The binder covered a stretch of β-strands and connecting loops near the N-terminus of D-aminoacyl-tRNA deacylase from Euphyllophyta, a surface where polar side chains and exposed backbone lay beside a hydrophobic patch. The binder was a nanobody of 125 residues, numbered here sequentially rather than by an antibody scheme. All structures, and all verdicts on whether a mutation helped, hurt or left binding unchanged, were computed rather than measured.

The target sequence was: MRAVVQRVLSASVEVEGRIVSEIGAGILVLVGIHDSDVEADADYICRKVLNMRLFPNEQSGKAWDHSVMQRKFGVLLVSQFTLYGILKGNKPDFHAAMSPDQAKTFYALLVEKFRESYAADLVKGNAKTWF

The starting nanobody sequence was: QVQLQESGGGLVQAGGSLRLSCAASGRTSSIQTMGWFRQAPGKEREFVATILLSLGITYYTDSVKGRFTISRDNAKNTVYLQMNSLKPDDTAVYYCAARRGAVIGPMKIGRVDYWGQGTQVTVSS

This is the structural model for those sequences.
């Protein structure tokens, strides 16, 4: 399992001309799910992402001091299978990525772990936020 | 304020290629997403392509997939639209768009923060 984490002033997922998920200030988390991933991998990524020190401490002014949880900011999860992309000749190959049907179920598990570990109303990610 | 300046439009034969550029200037550090829209005469402005500047992740409208490529040069605050295999139906004014927030998927026209002035692309048969 791979995650790319970006601080945002806002983020949205838009599908078929509609906003299906959005947050204000917080983190955008792009997740690639590997064919061999298990629940322990989801637990690890959830813990690491939620505790990553990405935000300034407003009292001390120290950059990179606070986690998303400490700042009570939003988390927008998006499943992105291209995080496991490789090249075979001149063509991309994604054979290491979990199959779409299995990945959808595993992504739902991951979203629930984030919600249980943090705050359900601050974690956005549903079946339509995977690509 | 952010200003967007498009260039590279013109007249091209069907099957030809053009490369559009959009240079951003001003307070560009707040821009996280850029993209292209187009408007044919008598039609609504429609989404073409978007790029998330930090990660280079792209999205395209279906009618341009495999023909158009959006790219960025963050050092120049510039995005490009490489348009290949052009068709008469691609004839439009092309508008650069920028947004301060990150967008996964097509950018919604009503959520665009900054627009360029547009550049005309005409594809003759």
């Amino acid at each position: 399992m791979r995650a790319v984490v970006q601080r945002v002033l806002s983020a949205s997922v838009e599908v078929e001309g509609r906003i299906v998920s959005e947050i204000g200030a917080g983190i955008l988390v792009l997740v690639g799910i590997h064919d061999s991933d298990v629940e322990a991998d989801a637990d690890y990524i959830c813990r690491k992402v939620l505790n990553m020190r990405l935000f300034p401490n407003e009292q001390s002014g120290k950059a990179w001091d606070h986690s998303v949880m400490q700042r009570k900011f939003g988390v927008l999860l998006v499943s992105q299978f291209t995080l496991y992309g490789i090249l075979k000749g001149n063509k991309p190959d994604f054979h290491a990525a979990m199959s779409p049907d299995q990945a959808k179920t595993f992504y739902a598990l991951l979203v629930e772990k984030f919600r249980e570990s943090y705050a359900a109303d601050l974690v956005k990610g549903n079946a339509k936020t995977w690509f | 304020q952010v200003q967007l300046q498009e260039s590279g439009g013109g007249l091209v034969q069907a099957g030809g290629s053009l490369r559009l550029s959009c240079a951003a200037s001003g307070r560009t550090s707040s821009i996280q997403t850029m993209g292209w829209f187009r408007q044919a005469p008598g039609k609504e402005r429609e989404f073409v392509a978007t790029i998330l500047l930090s990660l280079g992740i792209t999205y395209y409208t279906d009618s341009v997939k495999g023909r158009f490529t959006i790219s960025r040069d963050n050092a120049k605050n510039t995005v490009y639209l490489q348009m290949n295999s052009l068709k008469p139906d691609d004839t439009a004014v092309y508008y650069c768009a920028a947004r301060r927030g990150a967008v996964i998927g097509p950018m919604k026209i009503g959520r665009v923060d900054y627009w360029g002035q547009g550049t005309q692309v005409t594809v003759s048969s």

In the starting model, CDR3 ran alongside a target strand, with the binder's Ala102 and Ile104 forming backbone hydrogen bonds to the target's Ser10, Ser12 and Glu14. Ile104 also lay against the target's Val13, Leu28, Val78 and Phe131, while the binder's Arg99 and Arg111 formed salt bridges with Glu14 and Glu22, respectively. CDR2 reached the target's Val4, Gln6 and Leu30. Each variant was made from, and compared with, the best design up to that point, termed the baseline.

The predicted outcome for L52I/A102E, relative to the starting design, was a loss of binding. The binder's Leu52, in CDR2, had only grazed the target's Gln6 and Leu28, whereas Ala102, in CDR3, had rested on Ala11 and paired with the backbone of Ser10 and Ser12. The variant could not be placed reliably on the target. A long, charged glutamate may have fitted poorly between the paired backbones, although the two mutations were not separated.

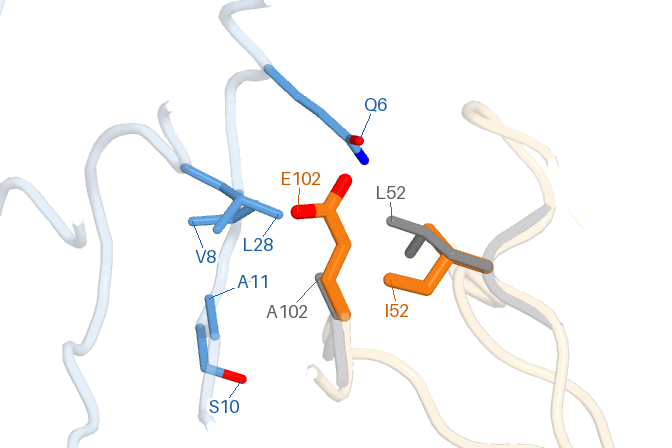
L52I/A102E laid onto the baseline pose near the target's Gln6, Ala11 and Leu28, with old side chains in gray, new ones in orange and target residues in blue. Only one of the repeated predictions is pictured each time, with dashes for its possible hydrogen bonds; the discussion ignores those that don't recur across predictions.

With R99Y/A102F, affinity was expected to fall. Tyrosine removed the positive charge through which the binder's Arg99 had engaged the target's Glu14, and phenylalanine put a ring where a methyl group had met Ala11. No dependable binding geometry emerged, so either the lost charge or the added bulk could have been responsible.

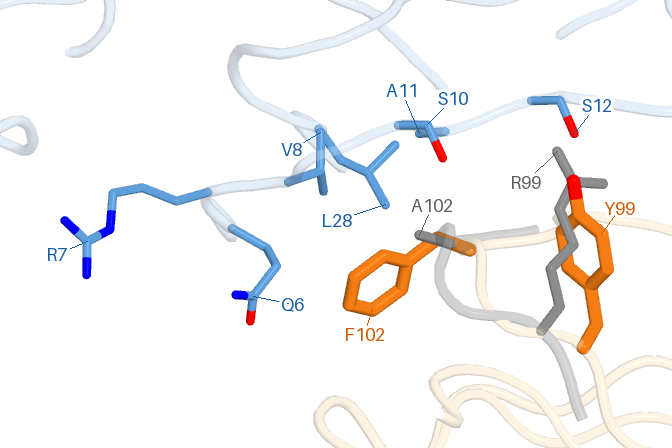
R99Y/A102F, with the target's Val8, Ser10, Ala11 and Ser12.

Carrying L55Y/V103H, the binder was predicted to attach more firmly. In CDR2, Tyr55 kept leucine's contacts with the target's Val4 and Leu30. In CDR3, Val103 had leaned on Glu14, whereas His103 lay against Ser12 and hydrogen-bonded to it, which valine's side chain could not do. The binder's Gln32 also reached Val8, and Lys108 exchanged its backbone hydrogen bond to Glu14 for a salt bridge, while Arg99 lost its bridge to that residue and Ile104 left Leu28. Neither mutation could be credited alone, and the pair entered the baseline.

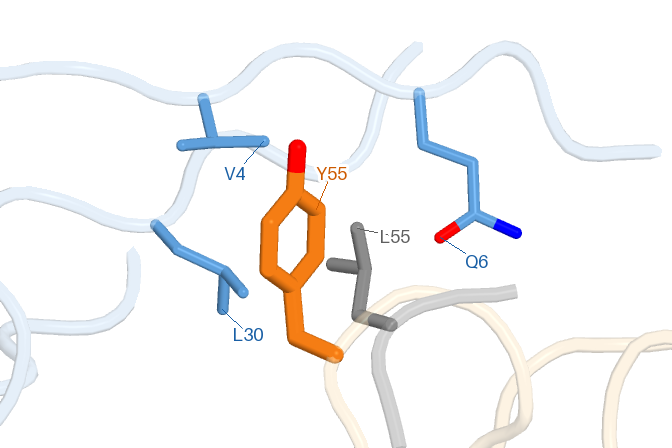
L55Y, with the target's Val4, Gln6 and Leu30.

According to the model, S54E likely enhanced binding. Ser54 in CDR2 had hydrogen-bonded to the target's Gln6, and the longer glutamate lay against that residue instead, while the binder's Arg111 picked up a contact with Ile19. A broader contact may have outweighed the hydrogen bond, though these small shifts did not clearly explain the gain. Glu54 was retained.

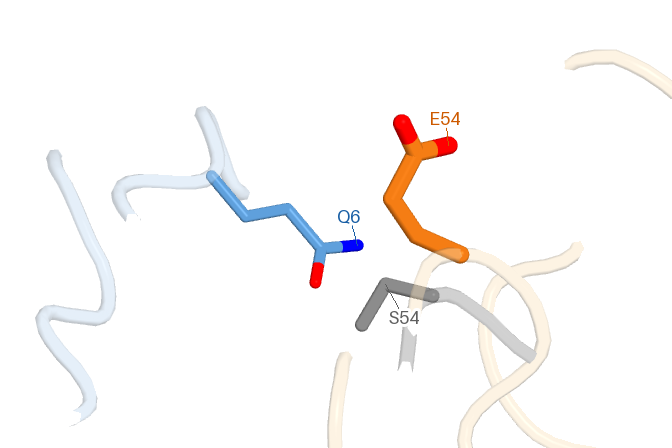
S54E, with the target's Gln6.

With A102N, predicted binding went down sharply. The baseline's alanine had sat on the target's Ala11 while its backbone bonded to Ser10 and Ser12, but with asparagine the complex could not be modelled with confidence. As the only mutation present, it suggested that even a modestly larger, polar side chain was poorly accommodated there.

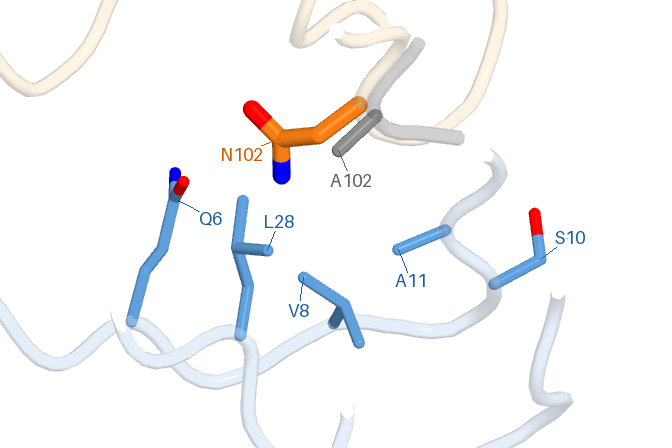
A102N, with the target's Val8, Ser10, Ala11 and Leu28.

The computed result of Y55N/G101M was a large loss. In this baseline, the binder's Tyr55 covered the target's Val4, Gln6 and Leu30 and hydrogen-bonded to the backbone of Val5, while Gly101 in CDR3 only brushed Ser10. The variant had no well-defined placement. Asparagine offered little to a hydrophobic patch, and methionine may have crowded the approach to the strand, but their effects could not be told apart.

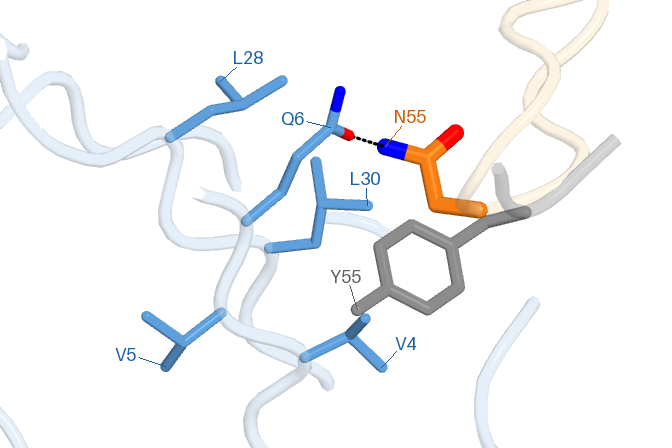
Y55N, with the target's Val4, Val5, Gln6 and Leu30.

When the binder carried A102Y, its predicted affinity fell steeply. Alanine's close fit against the target's Ala11 gave way to an uncertain pose. Backbone pairing fixes the direction in which a side chain points, so the tyrosine ring probably had no way to avoid the target without disturbing the bonds to Ser10 and Ser12.

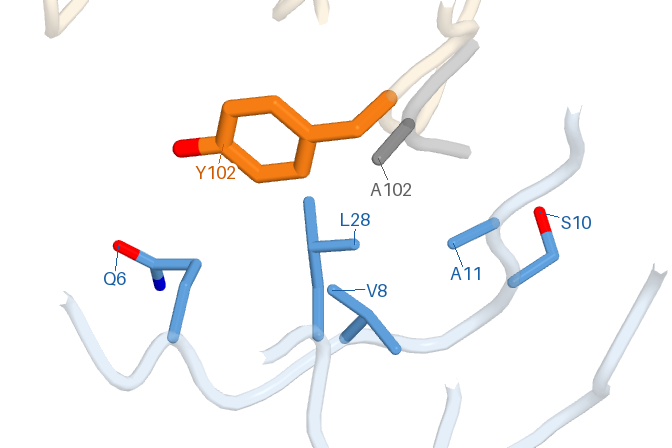
A102Y, with the target's Gln6, Val8, Ala11 and Leu28.

Bearing A102I, the binder was expected to attach far less firmly. Isoleucine is nonpolar and generally favors strands, yet no credible arrangement replaced alanine's contacts with the target's Ser10, Ala11 and Ser12. Since polar, aromatic and aliphatic replacements had each been detrimental alone, size seemed the likeliest constraint at this position.

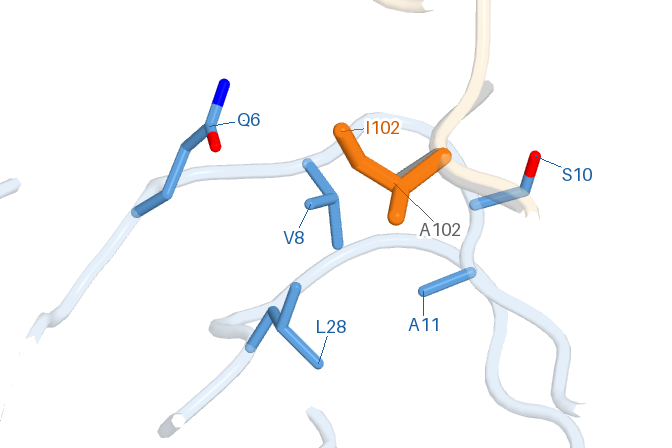
A102I, with the target's Val8, Ser10, Ala11 and Leu28.

The model indicated that R99K likely had little or no effect on binding. Having lost its salt bridge earlier, the binder's Arg99 now made only glancing contact with the target's Ser10 and Ser12, and lysine did the same. One long, positive side chain apparently served as well as another, and the baseline kept arginine.

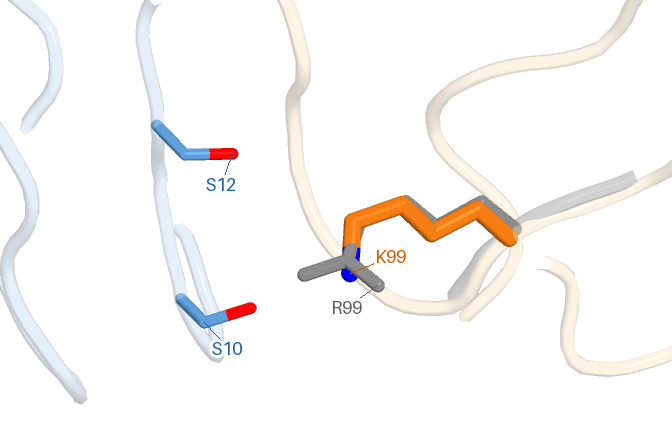
R99K, with the target's Ser10 and Ser12.

Computed binding went up with P106K. Pro106 in CDR3 had rested on the target's Glu14, and Lys106 kept that contact while adding a hydrogen bond to it through its own backbone. Proline lacks an amide hydrogen, so replacing it plausibly freed a donor; the positive charge may also have helped, although no salt bridge appeared at this position. The binder's His103 settled against Ser12, and Lys108 no longer lay against Glu14. P106K was carried forward.

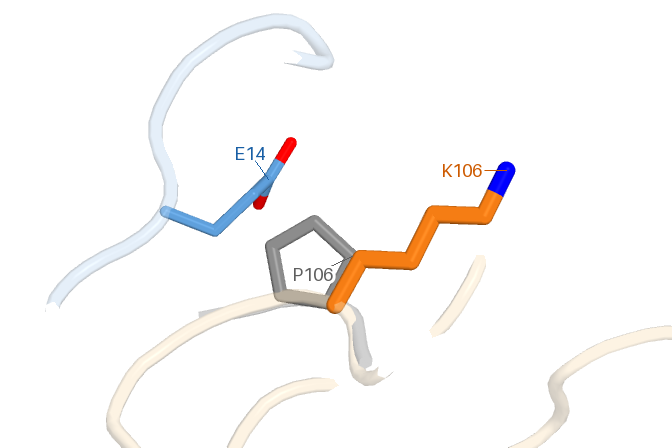
P106K, with the target's Glu14.

For Y55I/G105K, the predicted outcome was a heavy loss. The binder's Ile55 still met the target's Val4, Gln6 and Leu30 but gave up tyrosine's contact and hydrogen bond with Val5. Gly105 in CDR3 had scarcely touched Glu14, whereas Lys105 pressed on both Glu14 and Phe131, and the neighboring Ile104 lost Val78. New hydrogen bonds, from the binder's Glu54 to Gln6 and from Lys108 to the Gly17 backbone, did not compensate. The lysine may have shifted Ile104 in its hydrophobic site, though this variant could not exclude a cost from Y55I.

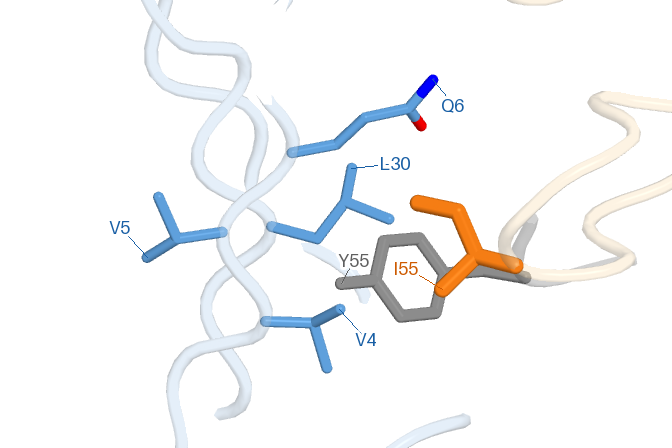
Y55I, with the target's Val4, Val5, Gln6 and Leu30.

With I104T in place, affinity was predicted to drop substantially. Threonine preserved the backbone hydrogen bonds to the target's Ser12 and Glu14 but lost isoleucine's contacts with Val78 and Phe131, while the binder's Lys108 gained a bond to the Gly17 backbone. Both side chains are β-branched, but threonine is shorter and polar. The result implied that strand pairing needed the support of a nonpolar side chain reaching into the hydrophobic patch.

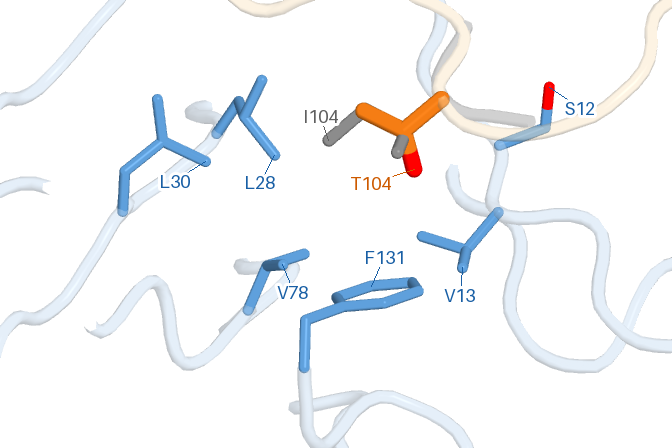
I104T, with the target's Ser12, Val13, Val78 and Phe131.

Carrying G105S/K106I, the binder was modelled as holding the target much less firmly. Its Gly105 had lain at the margin of the target's Glu14, and Lys106 had both rested on and hydrogen-bonded to that residue. The variant's position was unresolved. Serine may have restricted a backbone conformation available to glycine, or the branched, uncharged isoleucine may have been a poor neighbor for the glutamate.

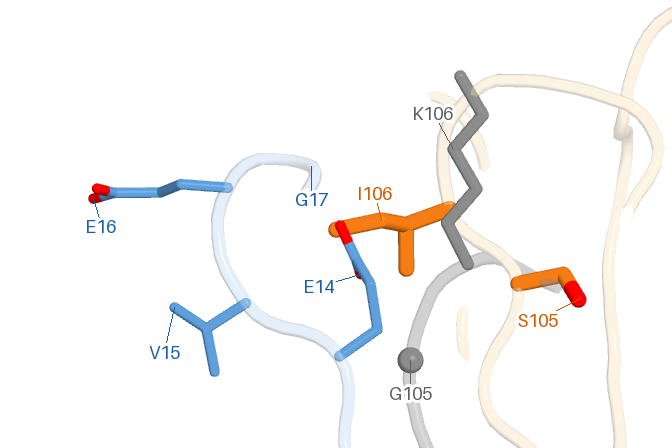
G105S/K106I laid onto the baseline pose, with the target's Glu14, Val15, Glu16 and Gly17.

By the model's account, R99V/G101D likely diminished binding greatly. Val99 lost even arginine's faint contact with the target. Asp101, however, went well beyond glycine's light touch on Ser10, lying against the target's Ser10 and Ala11 and hydrogen-bonding to Ser10, Ser12 and the Ala11 backbone. The binder's Gln32 also bonded to Gln6, while His103 no longer rested on Ser12. The contacts did not explain the decline, though the cost of partly burying a carboxylate may have exceeded the value of its new bonds.

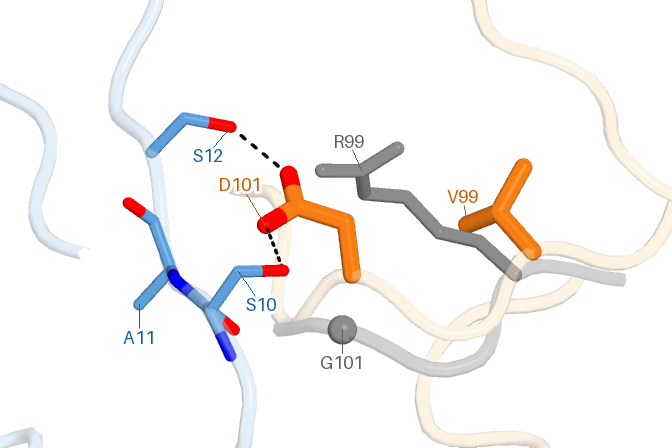
R99V/G101D, with the target's Ser10, Ala11 and Ser12.

Predicted binding went down markedly with I57L/I104N. The binder's Ile57, in CDR2, had contacted the target's Leu30 and Gln80, and Ile104 had joined the strand pairing while reaching Val78 and Phe131. No trustworthy complex was obtained. A polar asparagine in the hydrophobic site was the likelier cause, given the result with threonine, but the effect of I57L alone remained unknown.

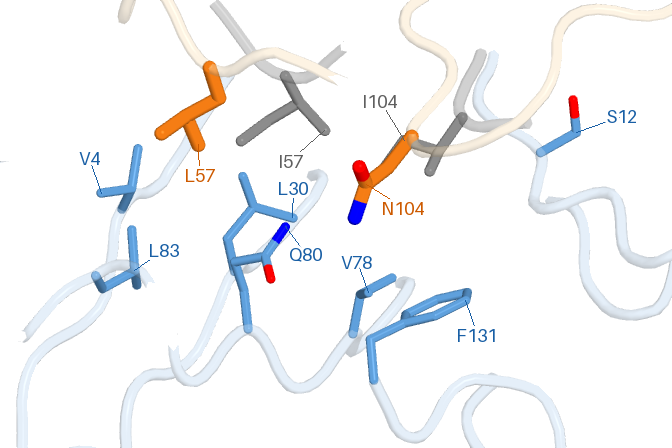
I57L/I104N, with the target's Leu30, Val78, Gln80 and Phe131.

The expected outcome of G101L/G105S was a large loss. The two CDR3 glycines had made only marginal contact, with the target's Ser10 and Glu14 respectively, yet replacing both left the binding mode uncertain. They flanked the paired segment and may have supplied the clearance or backbone flexibility that it needed.

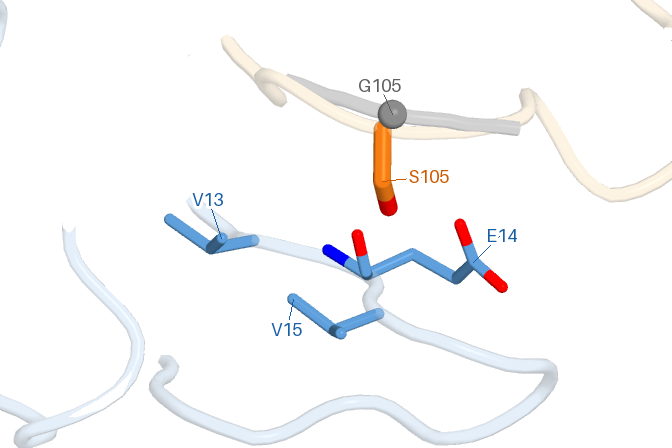
G105S laid onto the baseline pose, with the target's Val13, Glu14 and Val15.

If the binder carried R100Y, its affinity was computed to fall. Arg100 in CDR3 had just reached the target's Leu9, and tyrosine made no persistent contact. So slight a difference did little to explain the result, which may instead have reflected a change in the loop's shape or charge.

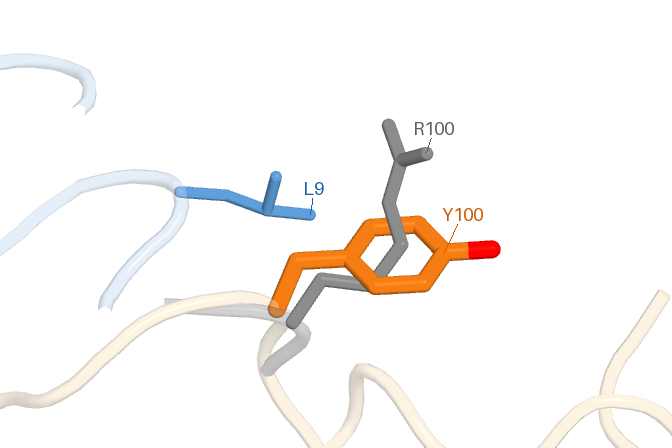
R100Y, with the target's Leu9.

With Y55I/Y59A, both in CDR2, the binder was predicted to attach more firmly. Ile55 again kept the contacts with the target's Val4, Gln6 and Leu30 while surrendering those with Val5. Tyr59 had only skimmed Glu14, and alanine had no lasting contact with the target. The binder's Gln32 gained a hydrogen bond to the Leu9 backbone, and His103 eased away from Ser12. Removing the two rings may have let the binder settle differently, though neither mutation was tested alone. The gain showed that Ile55 could be accommodated, making G105K the more probable source of the earlier loss. Both mutations were kept.

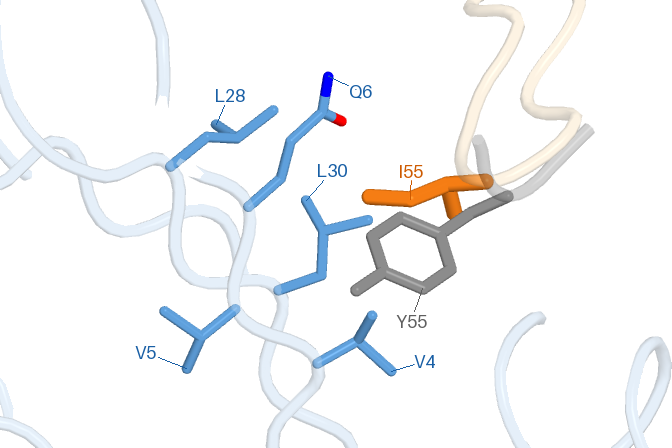
Y55I, with the target's Val4, Gln6, Leu28 and Leu30.

This variant was the best design overall, differing from the start by S54E/L55I/Y59A/V103H/P106K. Its predicted binding was far better than that of the starting nanobody, and its interface was modelled with confidence.

Its sequence was: QVQLQESGGGLVQAGGSLRLSCAASGRTSSIQTMGWFRQAPGKEREFVATILLEIGITAYTDSVKGRFTISRDNAKNTVYLQMNSLKPDDTAVYYCAARRGAHIGKMKIGRVDYWGQGTQVTVSS

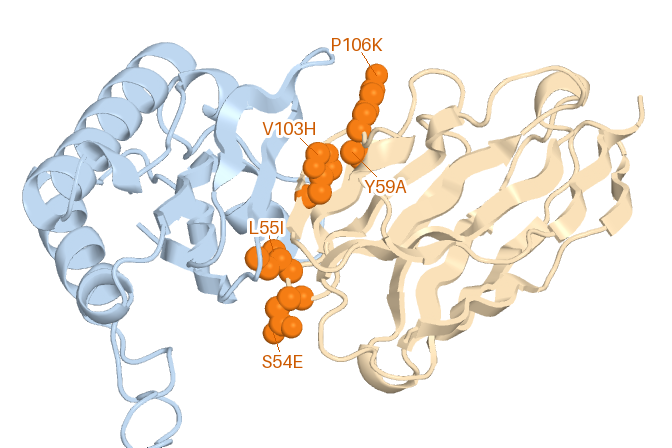
The whole final complex, with the target in pale blue, the binder in pale orange and the side chains that differed from the start as orange spheres.

Taken together, the predictions favored a binder whose CDR3 paired with the target's strand from Ser10 to Glu14 through positions 102 and 104. Position 102 called for a small side chain, with alanine fitting against the target's Val8 and Ala11. Position 104 called for a sizeable nonpolar one, with isoleucine contacting Leu28 in the final model and Val78 and Phe131 in earlier ones. Around this core, the favored design placed a hydrogen-bonding histidine at 103 beside Ser12, and lysine rather than proline at 106, where its backbone could bond to Glu14. In CDR2, hydrophobic residues at 55 and 57 covered the patch formed by the target's Val4 and Leu30, glutamate at 54 lay against Gln6, and position 59 needed no ring. At the periphery, the binder's Gln32 bonded to the backbone of Arg7 and Leu9, Arg99 bonded to Ser10, and Arg111 rested on Ile19 and formed a salt bridge with Glu22.

The predictions argued against enlarging Ala102, shortening Ile104 to a polar residue, or exchanging Arg100 for tyrosine. They also favored keeping Gly101 and Gly105, since every variant that replaced either fared much worse, although always with a second mutation present. Extra hydrogen bonds did not by themselves improve predicted binding, and they appeared to matter less than a close fit along the strand and contact with the hydrophobic patch beside it.